Interviewer: A tyrosine sits amid the lysines and arginines of this site on Endonuclease VII. Here are the target and a 74-residue minibinder.

Target: MKCCSKCKVEKPRSEFGKDKCRPDGLYPQCHECKSNAHKESYHKVAAKRLERKYGITSEQRAEMFEAQKGCCKICGKHESEQRRALAVDHCHTTGAVRGLLCDNCNRGIGYFRDNHEVLKAAIKYLGG

Starting binder: SMAMFIARIQEDLRDLLAELEPEDARRIREYAKQRDADGARRVLSGYDGDDLDFGMAIINALLDQGVDMDFLDQ

Co-folded model of the target and the binder:
């Protein structure tokens, strides 16, 4: 048994990473605490990157996600139905954020270069 | 859930690697498979600090969870 220096809970020695530089050969924090610290770091860094790349905060993305009920704004596919998070879609001309899209819809409108007239022609071609 | 968190960070790593020079992406994949976080850091240090921070946060989180890095081969 070893007491975790972070959570102060006694845990089996198997819950600690090896560290030859320590008197007992073990890292002072348990795997759980170390993992939680890395998870917190990921969320912080991901939020900073989202803001830098797209100009929105993680709160703003969460508001769009909730407003869209977790679904692609075009096709309604829920985020859990694909491996990727819904993409943040931007107007290529203004840079404005338009919403969250599934991978297929995001790529699809990109292939049409956001061209409304071509998209309308495609709908008519398909019988719509 | 932990499964959704893992899926998200796996996806983020694939997306990040697609933005890097191909040889750098290859080296990071090899270091990740070897569970060599320091090796991956050295490659990422050649990029802007946000990419370095993001890539290392993803890799550290994946290594913590014991995730098999073979997902990078798909």
């Amino acid at each position: 048994m070893k007491c975790c220096s972070k959570c102060k809970v006694e845990k089996p020695r198997s819950e600690f990473g090896k560290d030859k530089c320590r008197p007992d050969g073990l890292y002072p924090q348990c795997h759980e605490c170390k993992s939680n610290a890395h998870k917190e770091s990921y969320h912080k860094v991901a939020a900073k990157r989202l803001e830098r790349k797209y100009g929105i905060t993680s709160e703003q993305r969460a508001e769009m996600f909730e407003a869209q009920k977790g679904c692609c704004k075009i096709c309604g596919k829920h985020e859990s139905e694909q491996r990727r998070a819904l993409a943040v879609d931007h107007c290529h001309t203004t840079g404005a954020v338009r919403g969250l899209l599934c991978d297929n819809c995001n790529r699809g409108i990109g292939y049409f270069r956001d061209n409304h007239e071509v998209l309308k022609a495609a709908i008519k071609y398909l019988g719509g | 859930s932990m499964a959704m968190f893992i899926a998200r960070i796996q996806e983020d790593l694939r997306d990040l690697l697609a933005e890097l020079e191909p040889e750098d992406a290859r080296r990071i994949r090899e270091y990740a498979k070897q569970r060599d976080a320091d090796g991956a850091r050295r490659v990422l240090s050649g990029y802007d600090g946000d990419d370095l921070d993001f890539g290392m946060a993803i890799i550290n989180a994946l290594l913590d969870q014991g995730v098999d890095m073979d997902f990078l081969d798909q």

How do they meet?

Designer: That tyrosine, target Tyr42, lies on a helix that faces binder helices 1 and 4. Helix 1 also reaches a target loop around Arg83 and Arg84. The structures and all effects on binding described here are computed, not measured. Each step mutates the best design so far and is compared with it; the mutated residues are always the binder's, and their contact partners the target's.

Interviewer: The first step puts tyrosine in place of Phe5 and serine in place of Asp15, both in helix 1. What happens?

Designer: Phe5 rests against target Lys39, Tyr42 and His43, while Asp15 forms a salt bridge with Arg84. The pair is predicted to be advantageous and is carried forward. Tyr5 keeps the same neighbours, and Ser15 gives up the bridge and just grazes Lys53. These contacts don't explain the gain, and neither mutation can be credited alone.

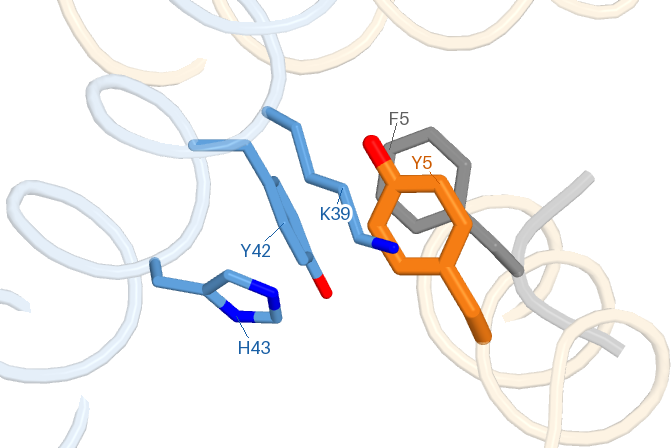
Tyrosine (orange) in place of Phe5 (gray), with target Lys39, Tyr42 and His43 in blue. Here and below, any dashes link polar atoms that lie close in one sampled model; the discussion ignores those that don't recur across predictions.

Interviewer: What about leucine in place of Ile9, one turn along?

Designer: Ile9 lies against target Tyr42. Predicted binding is stronger, so leucine joins the best design so far. It touches the same ring, and binder Gln65 gains a hydrogen bond to Ser35, though some packing elsewhere loosens. Leucine generally suits a helix better than beta-branched isoleucine, which may contribute.

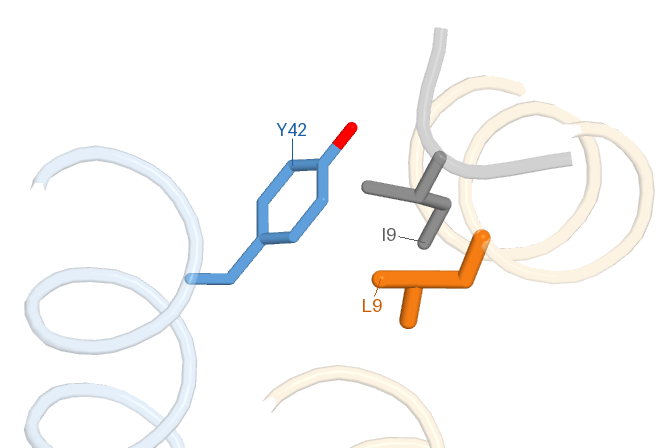
Leucine in place of Ile9, beside target Tyr42.

Interviewer: And in helix 4, valine in place of Ala57 with glutamate in place of Asp64?

Designer: Ala57 skims target Ser41, Tyr42 and Val45, and Asp64 leans on His38. This is a predicted loss, and both are dropped. Val57 presses on Tyr42 and Val45, and Glu64 adds a salt bridge to Lys34, but binder Asp50 loses its bridge to Lys48 and binder Gln65 its bond to Ser35. The added bulk may shift the helix.

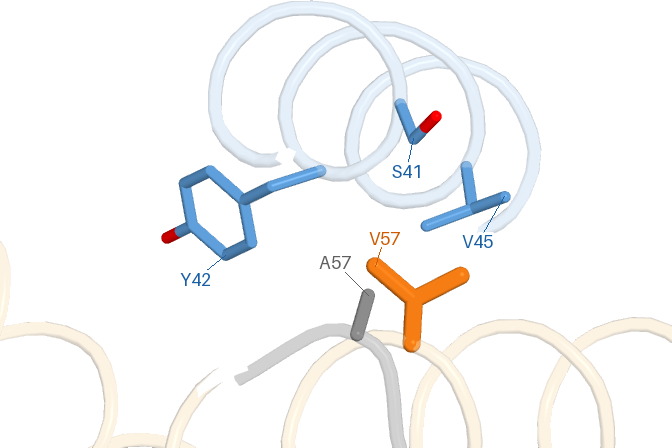
Valine in place of Ala57, with target Ser41, Tyr42 and Val45.

Interviewer: How does leucine in place of Asp12 fare?

Designer: Asp12, in helix 1, hydrogen-bonds to target Tyr42. The mutation is predicted to be severely damaging, so aspartate stays. No reliable bound arrangement emerges. Leucine's side chain cannot hydrogen-bond, so it probably deprives the tyrosine hydroxyl of an important partner.

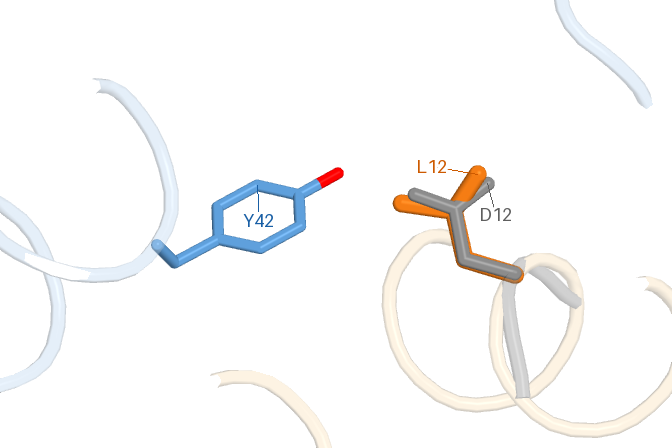
Leucine in place of Asp12, laid onto the earlier design's pose beside target Tyr42.

Interviewer: Suppose we have leucine in place of Asp48 and leucine in place of Phe54.

Designer: Asp48, in a binder loop, pairs with target Arg52, and Phe54 in helix 4 covers Val45, Ala46 and Arg49. Predicted binding is much weaker, and neither is kept. The complex is too uncertain to read contacts from. Losing the charge pair, the broad ring or both could be responsible.

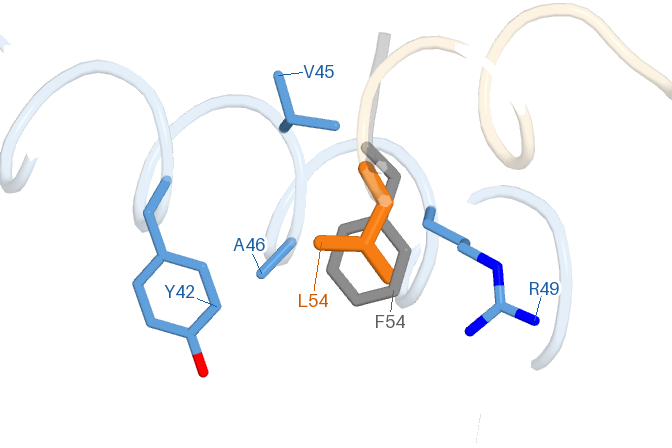
Leucine in place of Phe54, with target Tyr42, Val45, Ala46 and Arg49.

Interviewer: What of glutamate in place of Asn60, together with glutamate in place of Asp64?

Designer: Both helix 4 residues touch target His38, Asn60 only faintly. The pair is predicted to be tolerated, but is not adopted. Glu60 remains marginal, while Glu64 reaches Lys34 for a salt bridge. Surface salt bridges compete with water, which may be why it adds so little.

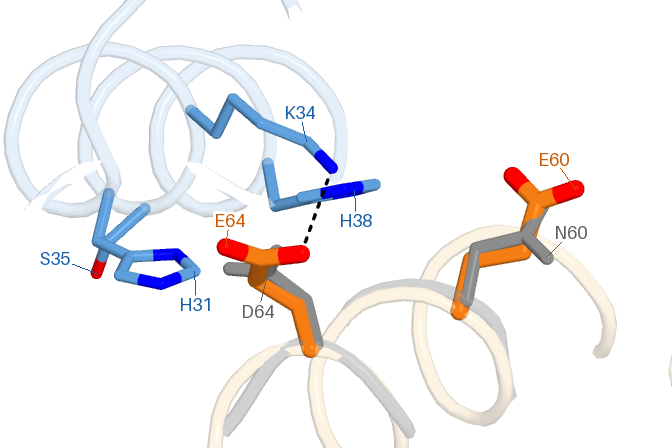
Glutamates in place of Asn60 and Asp64, with target His31, Lys34, Ser35 and His38.

Interviewer: And tryptophan in place of Leu9, with aspartate in place of Asn60?

Designer: Leu9 sits on target Tyr42, and Asn60 brushes His38. Predicted binding is essentially unchanged, so the best design so far stands. Trp9 spreads across His38, Lys39 and Tyr42, while Asp60 hardly engages. There seems to be room for a large ring, without a clear reward in this pairing.

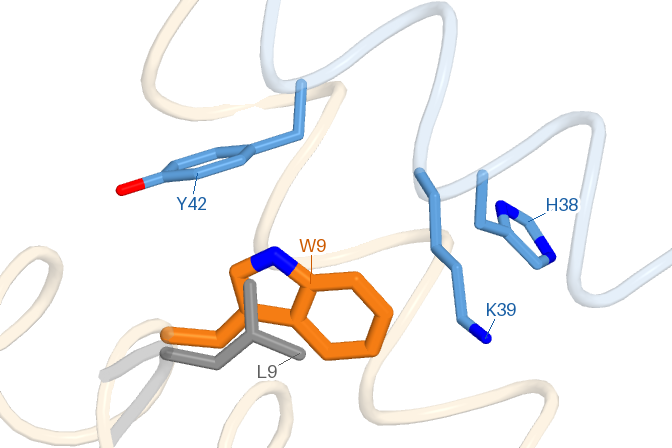
Tryptophan in place of Leu9, with target His38, Lys39 and Tyr42.

Interviewer: What does glutamate in place of Asp64 do alone?

Designer: Asp64 rests on target His38. The prediction is neutral, and aspartate remains. Glu64 keeps that contact and again bridges to Lys34. Since it is harmless alone, the earlier loss with Val57 probably comes from the valine, or from the combination.

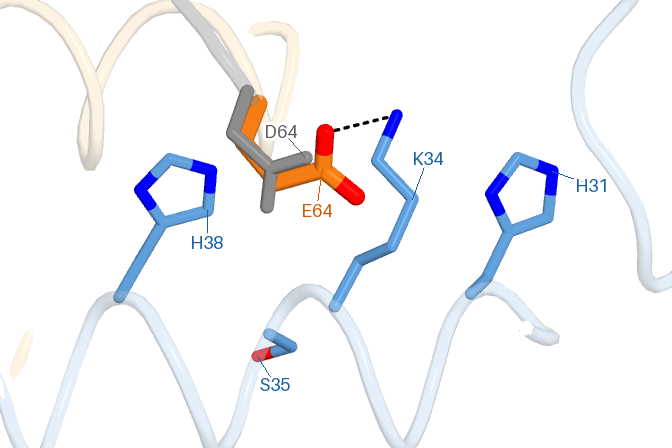
Glutamate in place of Asp64, with target His31, Lys34, Ser35 and His38.

Interviewer: Back in helix 1, how about glutamine in place of Glu19?

Designer: Glu19 forms salt bridges with target Arg49 and Lys53. Glutamine is predicted to be tolerated, though it isn't carried forward. It hydrogen-bonds to Arg49, and binder Asp64 picks up a bridge to Lys34. Those contacts may offset the missing charge.

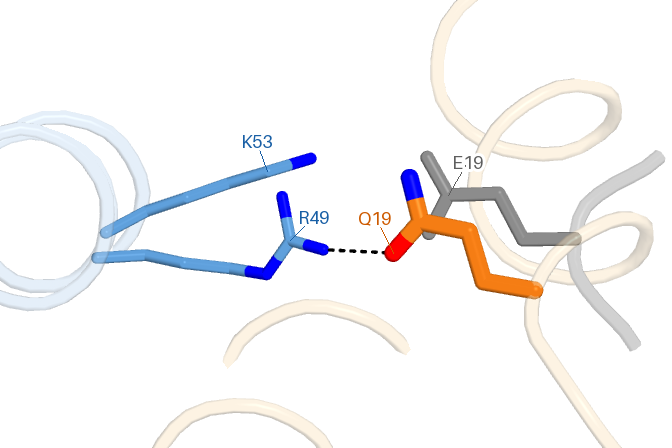
Glutamine in place of Glu19, with target Arg49 and Lys53.

Interviewer: And arginine in place of Asp50?

Designer: Asp50, in helix 4, lies against target Lys48 and Arg52 and pairs with both charges. Predicted binding is weaker, so the mutation is set aside. Arg50 puts a positive charge near Arg52, and binder Asp48 and Asp51 lose their bridges to Arg52 and Arg49. Repulsion likely unsettles this whole acidic patch.

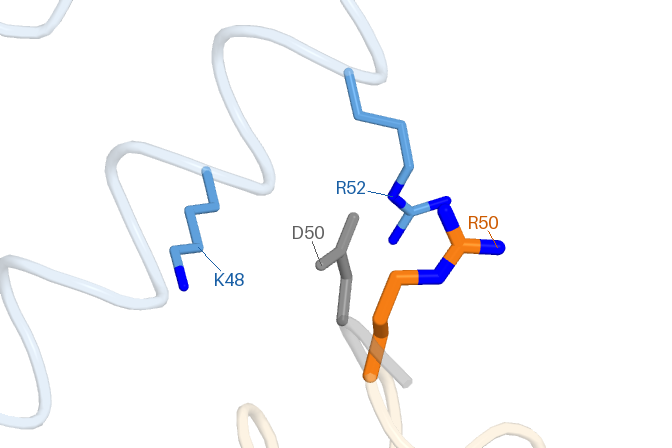
Arginine in place of Asp50, with target Lys48 and Arg52.

Interviewer: What follows from histidine in place of Asp12 and serine in place of Gln65?

Designer: Both original residues make hydrogen bonds, Asp12 to target Tyr42 and Gln65, from helix 4, to Ser35. The predicted loss is large, and both mutations are discarded. The binder cannot be placed with confidence. Given the leucine result, I suspect position 12 needs a small hydrogen-bond acceptor, but Ser65 may share the blame.

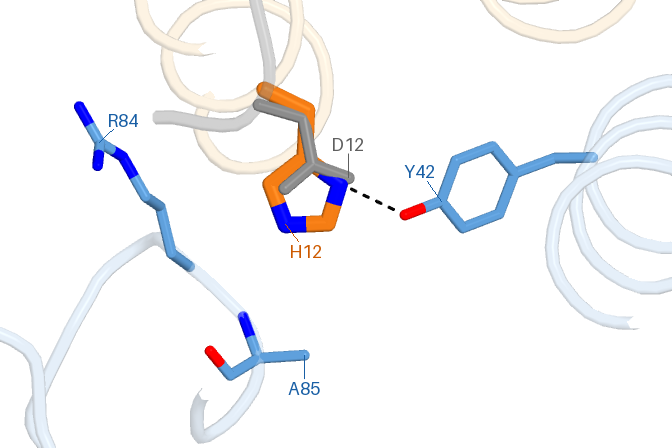
Histidine in place of Asp12, with target Tyr42, Arg84 and Ala85.

Interviewer: How does methionine in place of Phe54 compare?

Designer: The ring covers target Val45, Ala46 and Arg49. Predicted binding holds about level, and phenylalanine is retained. Met54 reaches those residues plus Tyr42, while some contacts elsewhere rearrange. A long, flexible hydrophobic side chain can apparently stand in for the ring.

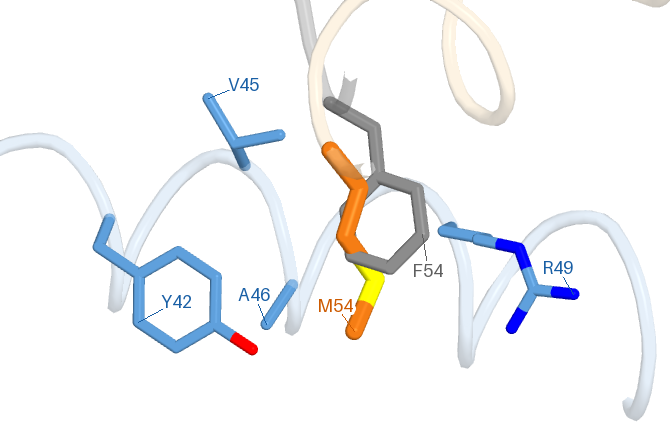
Methionine in place of Phe54, with target Tyr42, Val45, Ala46 and Arg49.

Interviewer: Take arginine in place of Met2 with tryptophan in place of Glu19.

Designer: Met2, early in helix 1, contacts target Lys39, and Glu19 pairs with Arg49 and Lys53. This step is predicted to be highly damaging and is not kept. There is no trustworthy model of the complex. Arg2 might repel Lys39, or Trp19 might crowd a polar spot; the two cannot be separated.

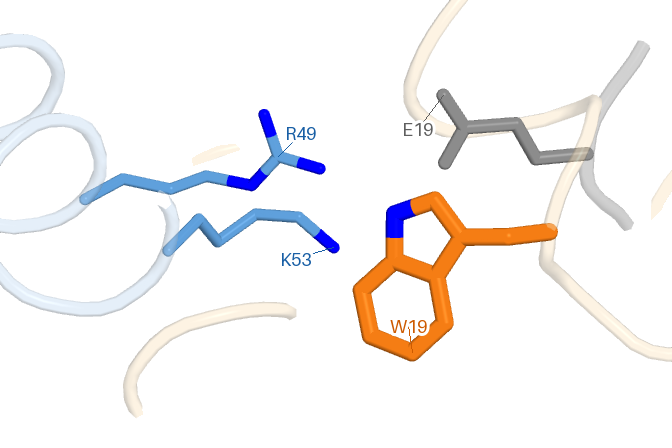
Tryptophan in place of Glu19, with target Arg49 and Lys53.

Interviewer: And histidine in place of Asn60?

Designer: Asn60 only grazes target His38. No appreciable change is predicted, so asparagine stays. His60 is just as peripheral, like the acids tried there, suggesting that this position contributes little.

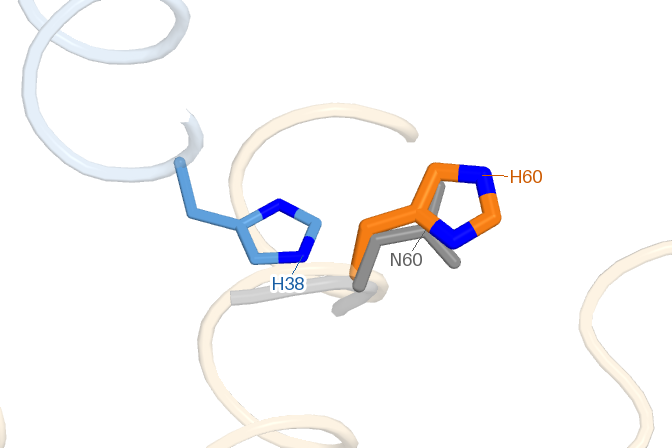
Histidine in place of Asn60, beside target His38.

Interviewer: What about isoleucine in place of Asp53 and tyrosine in place of Asp64?

Designer: Along helix 4, Asp53 lightly touches target Val45, and Asp64 meets His38. Together the mutations are predicted to be damaging, and they are left behind. Ile53 settles on Val45, and Tyr64 lies across Lys34, Ser35 and His38 and hydrogen-bonds to His31. However, binder Asp48 loses its bridge to Arg52. Removing two acids near a basic surface may cost more than the packing returns.

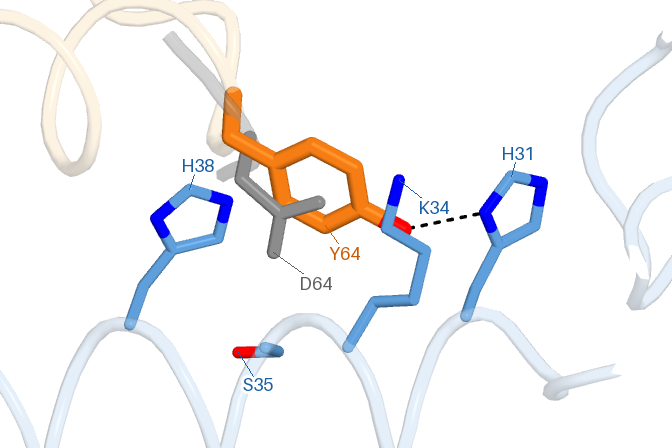
Tyrosine in place of Asp64, with target His31, Lys34, Ser35 and His38.

Interviewer: What happens with arginine in place of Glu11?

Designer: Glu11, in helix 1, forms a salt bridge with target Arg84. The result is a large predicted gain, and arginine is kept. Arg11 lies along Glu79, Arg83, Arg84 and Ala85. Binder Arg14 now rests against Arg83 and hydrogen-bonds to its backbone, and binder Arg8 meets Tyr42. The long side chain probably helps seat the helix against the loop, with target Glu79 perhaps easing the charge repulsion.

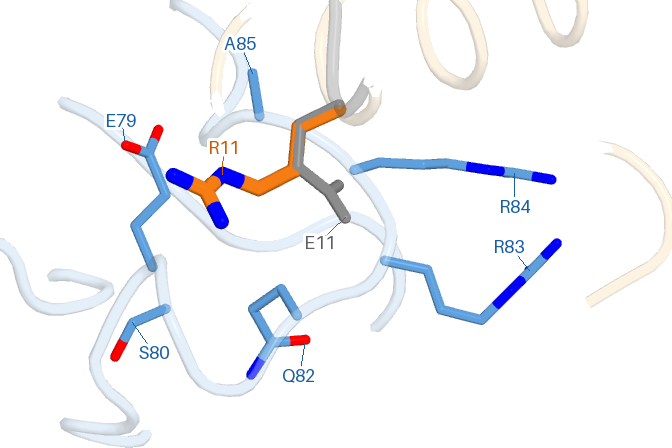
Arginine in place of Glu11, with the old binder laid onto the new pose near target Glu79, Arg83, Arg84 and Ala85.

Interviewer: Which design comes out best overall?

Designer: The one with Tyr5, Leu9, Arg11 and Ser15, whose predicted binding is much stronger than the starting binder's.

Final binder: SMAMYIARLQRDLRSLLAELEPEDARRIREYAKQRDADGARRVLSGYDGDDLDFGMAIINALLDQGVDMDFLDQ

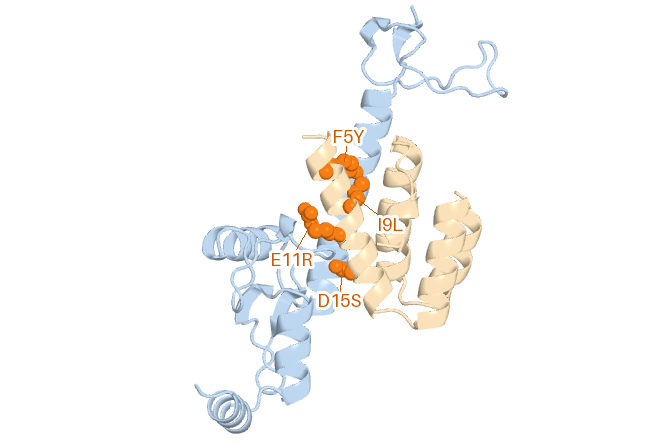
The whole final complex, with the target pale blue, the binder pale orange and side chains that differ from the start as orange spheres.

Interviewer: So what does this target want from a binder?

Designer: The predictions favor surrounding target Tyr42 with aromatic and aliphatic side chains, here binder Tyr5, Leu9, Phe54 and Ile58, and giving its hydroxyl a partner in Asp12. Methionine also serves at 54. They favor acids at binder positions 48, 50 and 51, facing target Lys48, Arg49 and Arg52, and glutamate or glutamine at 19. At 11 they prefer arginine to glutamate, despite the positive loop opposite. Position 60 is permissive, and 64 accepts either acid.

They argue against replacing binder Asp12 or putting a positive charge at 50. Paired mutations also cast doubt on extra bulk at 57, tryptophan at 19, and trading the binder's acids for hydrophobic residues along the target's basic helix.